Client: A tryptophan sits on one helix of the target, an AfsR/SARP family transcriptional regulator from Micromonosporaceae, with leucines and arginines nearby.

The target sequence is MTVQFRVLGPPEVVRNGRVVPLGGPKQQALLALFLLRPNRFVAAGWLVDALWDARPPASAQTTLRTYVAGLRRAVEPQRSHREPARVLRSHPRGYELRVDADAVDADGVLGG

The starting antibody Fv is VH: EVQLVESGGGLVQPGGSLRLSCAASGYQFRPAIKNWVRQAPGKGLEWMGWIINGPTLKIYADSVKGRFTFSLDTSKSTAYLQMNSLRAEDTAVYYCARVNDLYNASYWGQGTLVTVSS VL: DIQMTQSPSSLSASVGDRVTITCKASQNIYNDGAWYQQKPGKAPKALIYSASKKASGVPYRFSGSGSGTDFTLTISSLQPEDFATYYCQQDLQPPYTFGQGTKVEIK

Co-folded model of the target and the binder:
């Protein structure tokens, strides 16, 4: 199973050559936030502040968890609930999206 | 080669307005974080905020919130910083910067000087 | 806001010396510390990301270490071109605060 990320337009998850629906604008924004800090711990509070411009509704934490679960299903749909997440990992108070450098359609920035 | 070039700096009176541009070349990356950082003469670095495209998200530092607005024109690969209600303490060199953690790289422009004085 | 406190504020060292600059965060920032070099009249240049990962094109003599609240930039053998001001930064959460800077003078 091949998972790719498109970022030269609206952020998209592509699985086996097909775009996986992520939902509305906030779910797409969540993917963008992870792709801008790939392979790093991203605090849940940071995500909440970014997604709601530092004015979160009372339900923001629950809504974020729902968005993360949806994104996790998009990037690893065959994971059983007993297996550790390998791509979108949970940590205490945050998350991490593991991304190989060649899995993103971003412009290849040459070292320099 | 990735390049960022700031422009639009200059002398402005307190209470005035100014728009800075940050033009990017050598890549067509979206989404991208464009950070704005400033440095008052002889002082350290101050992070001012960032903007990303697609969808557009913005975060401002408290020191500029309400007075400064970030925007993007992705067709021109250009970020803008609209500065209103300028104060003497806004005098600084203004940088735009893009970080790409996938490749452990960052790109900074050369900076543009904004001077706010009577 | 997370405060980043650098030490020392300035230092003088000879070519070939080992130089160590430290940075202390006011709270746990995990590995989200970065280091920058800025020469007079120039934009900052990234040296270290994620506490210890070297940015592209950075000489081997630069290394970063630490986690949690305590971070260190080390220059193993100071060269004349290393005259600059060095800044640490946390990028865990906004505002992405910088340290006050450390000016390195070569004598």
């Amino acid at each position: 199973m091949t998972v790719q990320f498109r970022v030269l337009g609206p952020p998209e998850v592509v699985r086996n050559g097909r775009v996986v629906p992520l939902g509305g604008p906030k779910q797409q924004a969540l993917l963008a936030l992870f792709l801008l800090r790939p392979n790093r711990f991203v605090a849940a509070g940071w995500l909440v502040d970014a997604l709601w411009d530092a004015r979160p509704p009372a339900s923001a934490q629950t809504t974020l968890r729902t968005y993360v679960a949806g994104l996790r299903r998009a990037v690893e749909p065959q994971r059983s609930h007993r297996e550790p997440a390998r791509v979108l990992r949970s940590h205490p108070r945050g998350y991490e999206l593991r991304v190989d450098a060649d899995a993103v359609d971003a412009d290849g920035v040459l070292g320099g | 080669e990735v390049q960022l070039v700031e422009s639009g700096g200059g002398l402005v009176q307190p209470g005035g307005s100014l728009r800075l541009s940050c033009a990017a070349s050598g890549y067509q990356f979206r989404p991208a974080i464009k950070n704005w950082v400033r440095q008052a003469p002889g002082k350290g670095l101050e992070w001012m905020g960032w903007i990303i495209n697609g969808p557009t998200l913005k975060i401002y530092a408290d020191s500029v919130k309400g007075r400064f607005t970030f925007s993007l024109d992705t067709s021109k690969s250009t970020a803008y910083l609209q500065m209103n209600s300028l104060r003497a303490e806004d005098t600084a060199v203004y940088y735009c910067a893009r970080v790409n953690d996938l490749y452990n790289a960052s790109y900074w422009g050369q900076g543009t000087l904004v001077t706010v004085s009577s | 806001d997370i405060q980043m406190t650098q030490s020392p504020s300035s230092l003088s060292a000879s070519v070939g010396d080992r130089v160590t600059i430290t940075c202390k965060a006011s709270q746990n920032i995990y590995n989200d510390g970065a280091w920058y070099q800025q020469k007079p009249g120039k934009a900052p240049k990234a040296l270290i990301y994620s506490a210890s990962k070297k940015a592209s094109g950075v000489p081997y003599r630069f290394s970063g270490s630490g986690s949690g609240t305590d971070f260190t930039l080390t220059i193993s053998s100071l060269q004349p071109e290393d005259f600059a001001t060095y800044y640490c930064q946390q990028d865990l959460q906004p505002p992405y605060t910088f340290g006050q800077g450390t000016k390195v003078e070569i004598k």

How do they meet?

Consultant: All structures and outcomes here are computed predictions, not assay results. Numbering runs sequentially along each chain, and residues without VH or VL are the target's. VH covers a nonpolar stretch including V7, A32 and L36. VL Y96 hydrogen-bonds to the tryptophan, W46, while aspartates from both chains pair with R37 or R40.

Client: What does VH P55F do?

Consultant: It is predicted to be neutral. The CDR-H2 proline rests on Q28 and A29, whereas phenylalanine lies against P11 and A32, apparently trading one patch for another. The starting design remains the current lead.

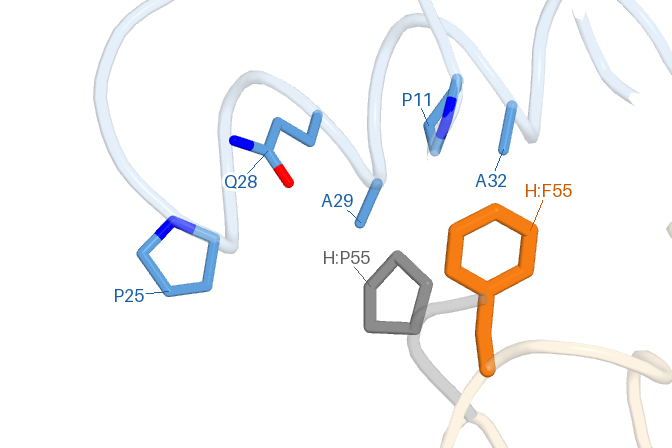
VH P55F near P11, Q28, A29 and A32, with the old side chain gray, the new one orange and target residues blue. Throughout, dashed lines are the polar contacts of just the one model drawn; the text follows the consensus of the predictions, so the two can differ.

Client: And VH I33V, in CDR-H1?

Consultant: Predicted binding is about the same, so isoleucine stays. Both side chains touch L36, suggesting that the extra carbon adds little.

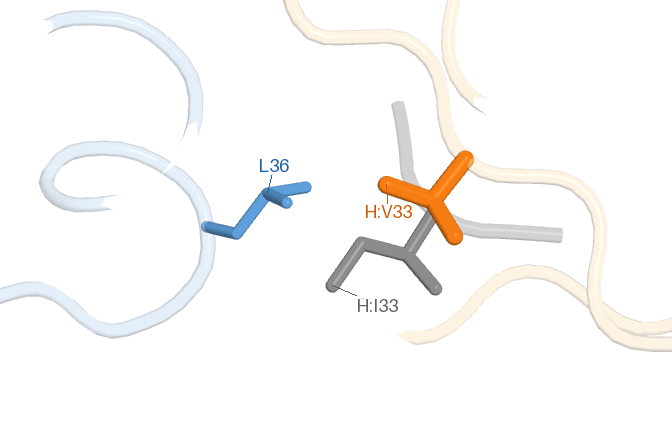
VH I33V beside L36.

Client: What about VH Y27F?

Consultant: This too is predicted to be neutral and is not kept. The CDR-H1 tyrosine only grazes D107, and phenylalanine makes no lasting contact, so the hydroxyl seems dispensable.

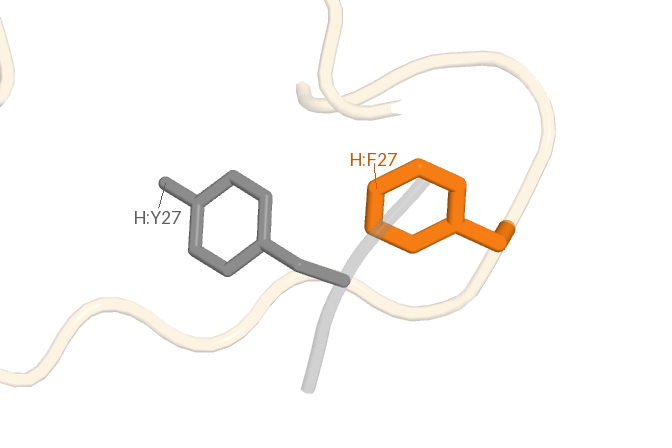
VH Y27F, with the old binder laid onto the new pose and no target residue close enough to draw.

Client: How does VH I33F fare?

Consultant: It is predicted to bind better and becomes the current lead. Isoleucine meets only L36, while phenylalanine also reaches R37 and W46. The broad ring probably fills space between them, outweighing contacts that VH F29 and VH R30 lose with V7.

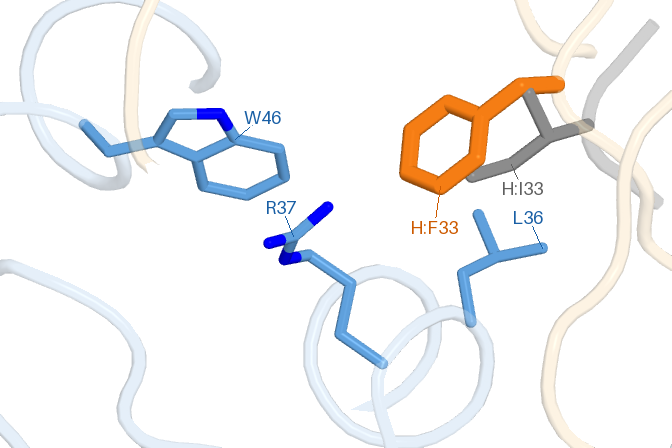
VH I33F among L36, R37 and W46.

Client: Next is VL L92A, in CDR-L3.

Consultant: This mutation is predicted to be beneficial and is carried forward. Leucine leans on F41, whereas alanine just brushes W46. Meanwhile VL D91 settles against R37, and VL K53 hydrogen-bonds to the N39 backbone. Less bulk may let VL seat more comfortably.

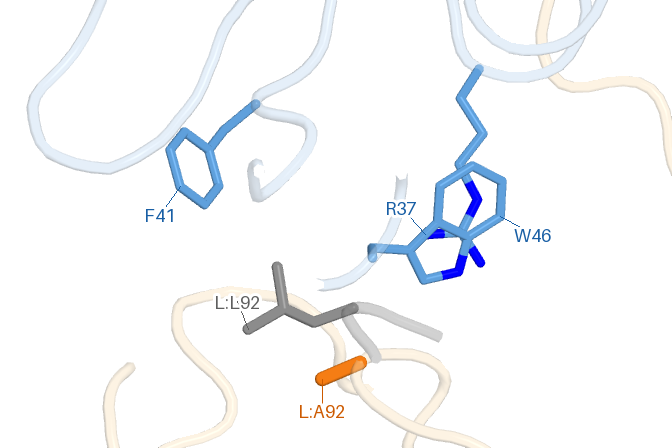
VL L92A near R37, F41 and W46.

Client: Suppose VH L57Y is paired with VL K53S.

Consultant: That variant is expected to be a much weaker binder and is dropped. In the current lead, VH L57 nestles against A29 and L33, and VL K53 bonds to N39. The variant cannot be placed reliably, so its contacts explain nothing, and neither mutation can be singled out.

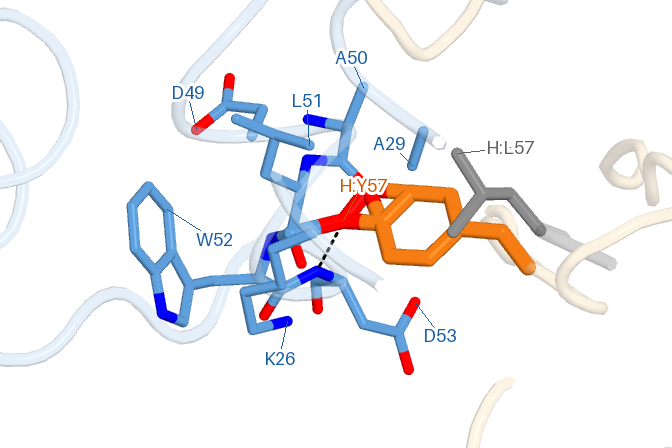
VH L57Y near A29, A50, L51 and D53.

Client: What about VH F33Y with VH I59L?

Consultant: The pair is predicted to bind far worse and is set aside. Tyrosine keeps L36 but loses phenylalanine's contacts with L33, R37 and W46. At VH 59, in CDR-H2, faint contact with D49, A50 and D53 gives way to faint contact with W46. A hydroxyl may fit poorly at VH 33, though this variant cannot separate the mutations.

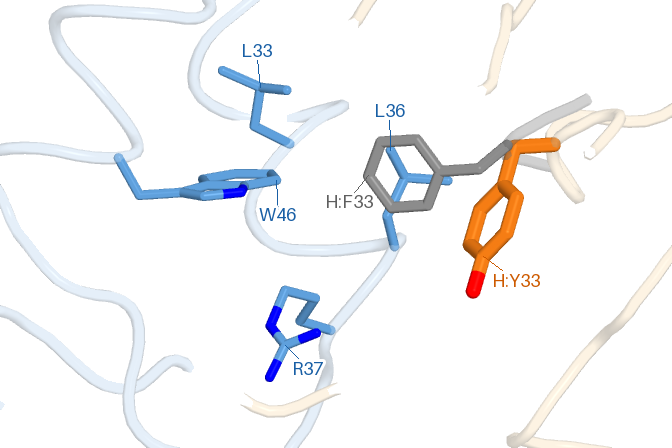
VH F33Y among L33, L36, R37 and W46.

Client: And VH R30S together with VH P55F?

Consultant: They are predicted to be strongly deleterious, so the current lead stands. Arginine's packing on A106 and salt bridge to D107 become glancing serine contacts. Phenylalanine finds no stable replacement for proline's hold on Q28 and A29, and the pose shifts. VH P55F was neutral in the starting design, but may not be here.

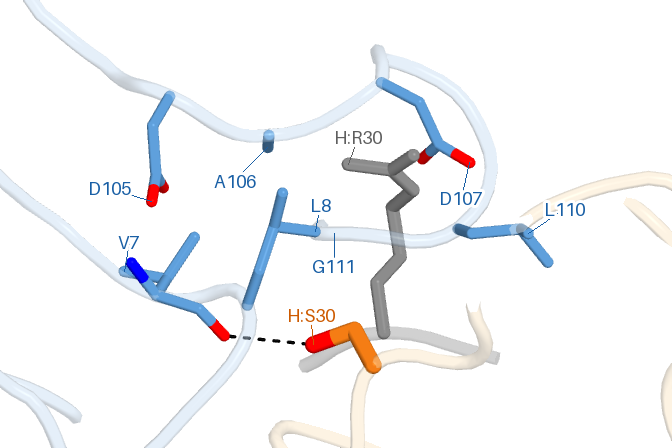
VH R30S near V7, L8, A106 and D107.

Client: What happens with VL Y96F?

Consultant: It is predicted to bind much worse, and tyrosine stays. The CDR-L3 ring still meets W46, but without its hydroxyl the hydrogen bond disappears, and VL contacts with R37 and N39 also thin out. That bond probably helps position VL.

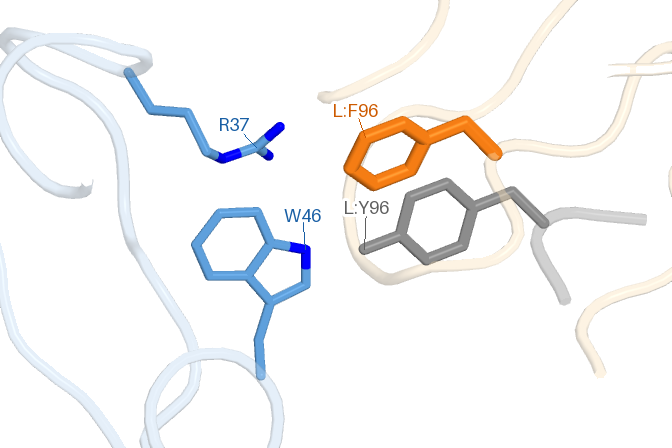
VL Y96F beside R37 and W46.

Client: What does VH I59L do alone?

Consultant: It is expected to give a stronger binder, now the current lead. Isoleucine skims D53, whereas leucine packs against it. D53 also gains a hydrogen bond from the VH Y60 backbone, plus a hydrogen bond and salt bridge from VH K65. Leucine's different branching may let the framework approach. This points to VH F33Y as the likelier problem in the earlier pair.

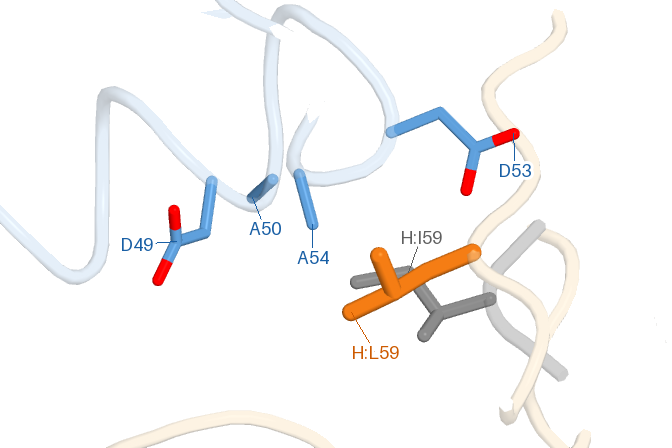
VH I59L near D49, A50, D53 and A54.

Client: How about VH F29S with VH P31L?

Consultant: Together they are predicted to be beneficial, and both enter the current lead. VH 29 is marginal with either side chain. At VH 31, leucine keeps proline's contacts with V7 and L36 and adds A32 and L35. Better filling of this nonpolar patch is plausible, but neither mutation is tested alone.

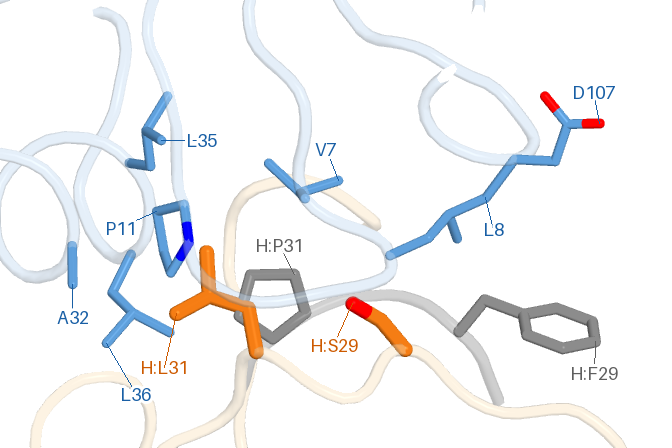
VH P31L and VH F29S near V7, A32, L35 and L36.

Client: Consider VH F33Q with VL A92S.

Consultant: This variant is predicted to bind far worse and is not kept. Glutamine retains L36 but loses W46, while serine, like alanine, only brushes W46. The VL D32 salt bridge to R37 also goes. Losing the ring is a likely cost, although serine may contribute.

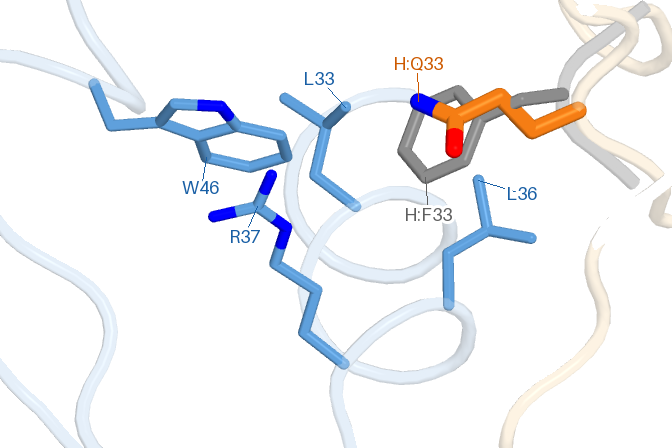
VH F33Q among L33, L36, R37 and W46.

Client: And VH K58N, in CDR-H2?

Consultant: It is predicted to be deleterious, so lysine stays. Either side chain hardly reaches D53, leaving the cause unclear. The VH Y60 backbone bond to D53 is lost, which hints at an indirect effect.

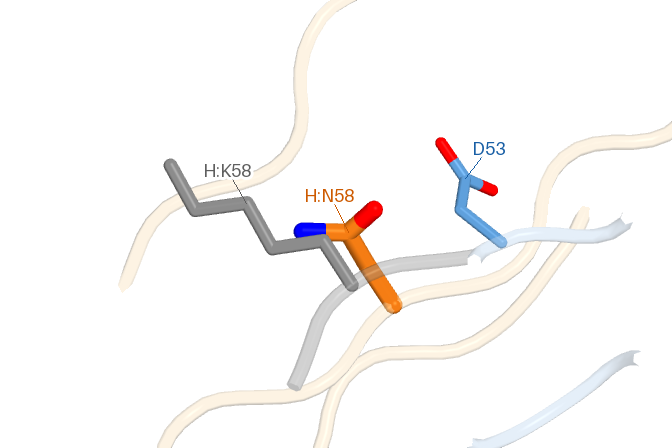
VH K58N beside D53.

Client: What of VH L31F?

Consultant: A much weaker binder is expected, and leucine is retained. The ring keeps V7, A32 and L36 but exchanges L35 for P11. Further off, VL Y30 loses A43 and VL D32 loses its salt bridge to R37. Phenylalanine may be too bulky to sit as leucine does.

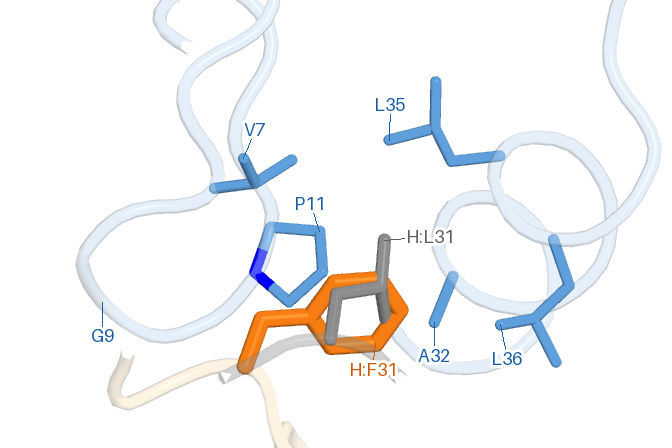
VH L31F near V7, P11, A32, L35 and L36.

Client: What does VH R30E do?

Consultant: The charge reversal is predicted to be neutral and is not adopted. Arginine now lies on G9 and P10, while glutamate holds no lasting contact. VH S29 gains a hydrogen bond to the V7 backbone, perhaps compensating. Positive charge seems unnecessary here.

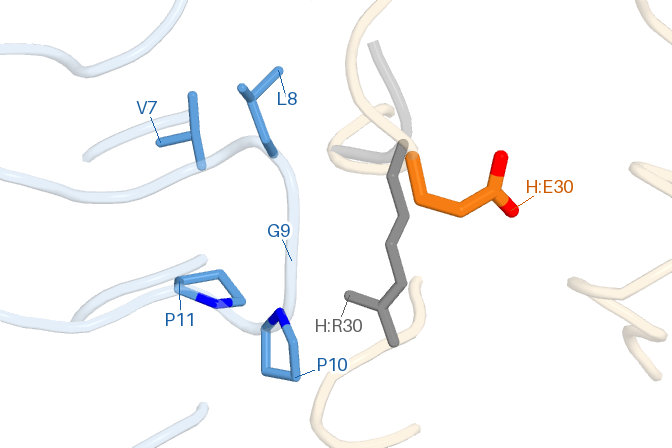
VH R30E near V7, L8, G9 and P10.

Client: And VL D91Q, in CDR-L3?

Consultant: Predicted binding is essentially unchanged, so aspartate stays. Glutamine gives up the salt bridge to R37 and a backbone hydrogen bond to W46, but keeps the backbone bond to R37. VL D32 also pairs with R37, which may make this charge redundant.

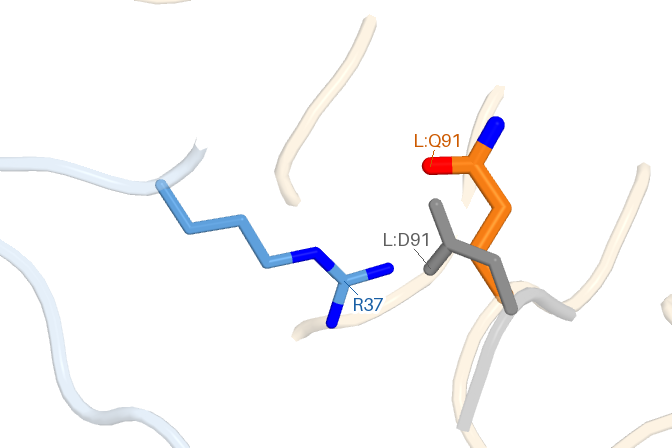
VL D91Q beside R37.

Client: What about VH F33I?

Consultant: Restoring isoleucine is predicted to be strongly deleterious, and phenylalanine stays. Contact with L36 survives but W46 is lost. This single mutation supports the inference that the ring matters by spanning both.

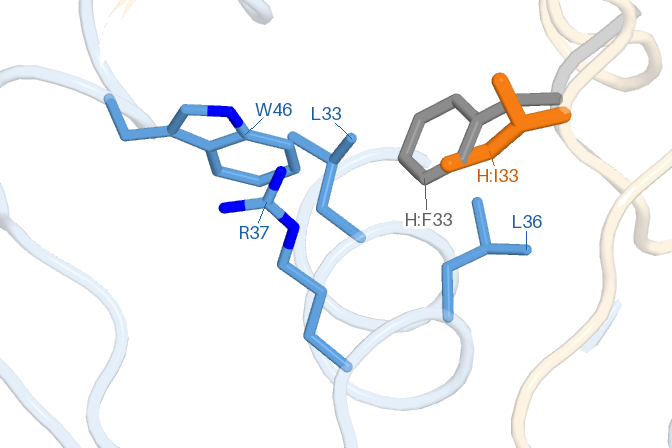
VH F33I among L33, L36, R37 and W46.

Client: Which design is best overall?

Consultant: The one carrying VH F29S, P31L, I33F and I59L with VL L92A. It is predicted to bind far better than the start, with a confidently modelled interface.

Its sequence is VH: EVQLVESGGGLVQPGGSLRLSCAASGYQSRLAFKNWVRQAPGKGLEWMGWIINGPTLKLYADSVKGRFTFSLDTSKSTAYLQMNSLRAEDTAVYYCARVNDLYNASYWGQGTLVTVSS VL: DIQMTQSPSSLSASVGDRVTITCKASQNIYNDGAWYQQKPGKAPKALIYSASKKASGVPYRFSGSGSGTDFTLTISSLQPEDFATYYCQQDAQPPYTFGQGTKVEIK

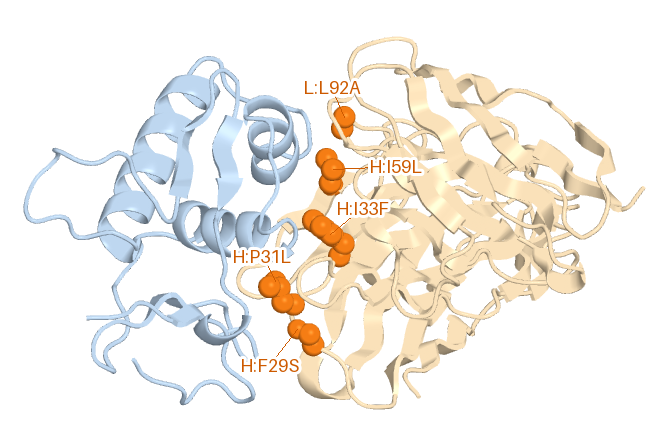
The whole final complex, with the target pale blue, the binder pale orange and side chains that differ from the start as orange spheres.

Client: So what does this target want from a binder?

Consultant: The predictions favor phenylalanine at VH 33, spanning L36 and W46, and tyrosine at VL 96, hydrogen-bonding to W46. They favor leucine at VH 59, with the framework engaging D53, and a small alanine at VL 92. Leucine at VH 31 suits the patch around A32 and L35, though it arrives together with VH S29. VL D32 and VH D101 complement the arginines but are never varied, while the charges at VH 30 and VL 91 each look optional.

They disfavor phenylalanine at VH 31 or VL 96, asparagine at VH 58, and smaller aliphatic side chains at VH 33. Polar replacements at VH 33 also look unfavorable, though that evidence comes only from paired mutations.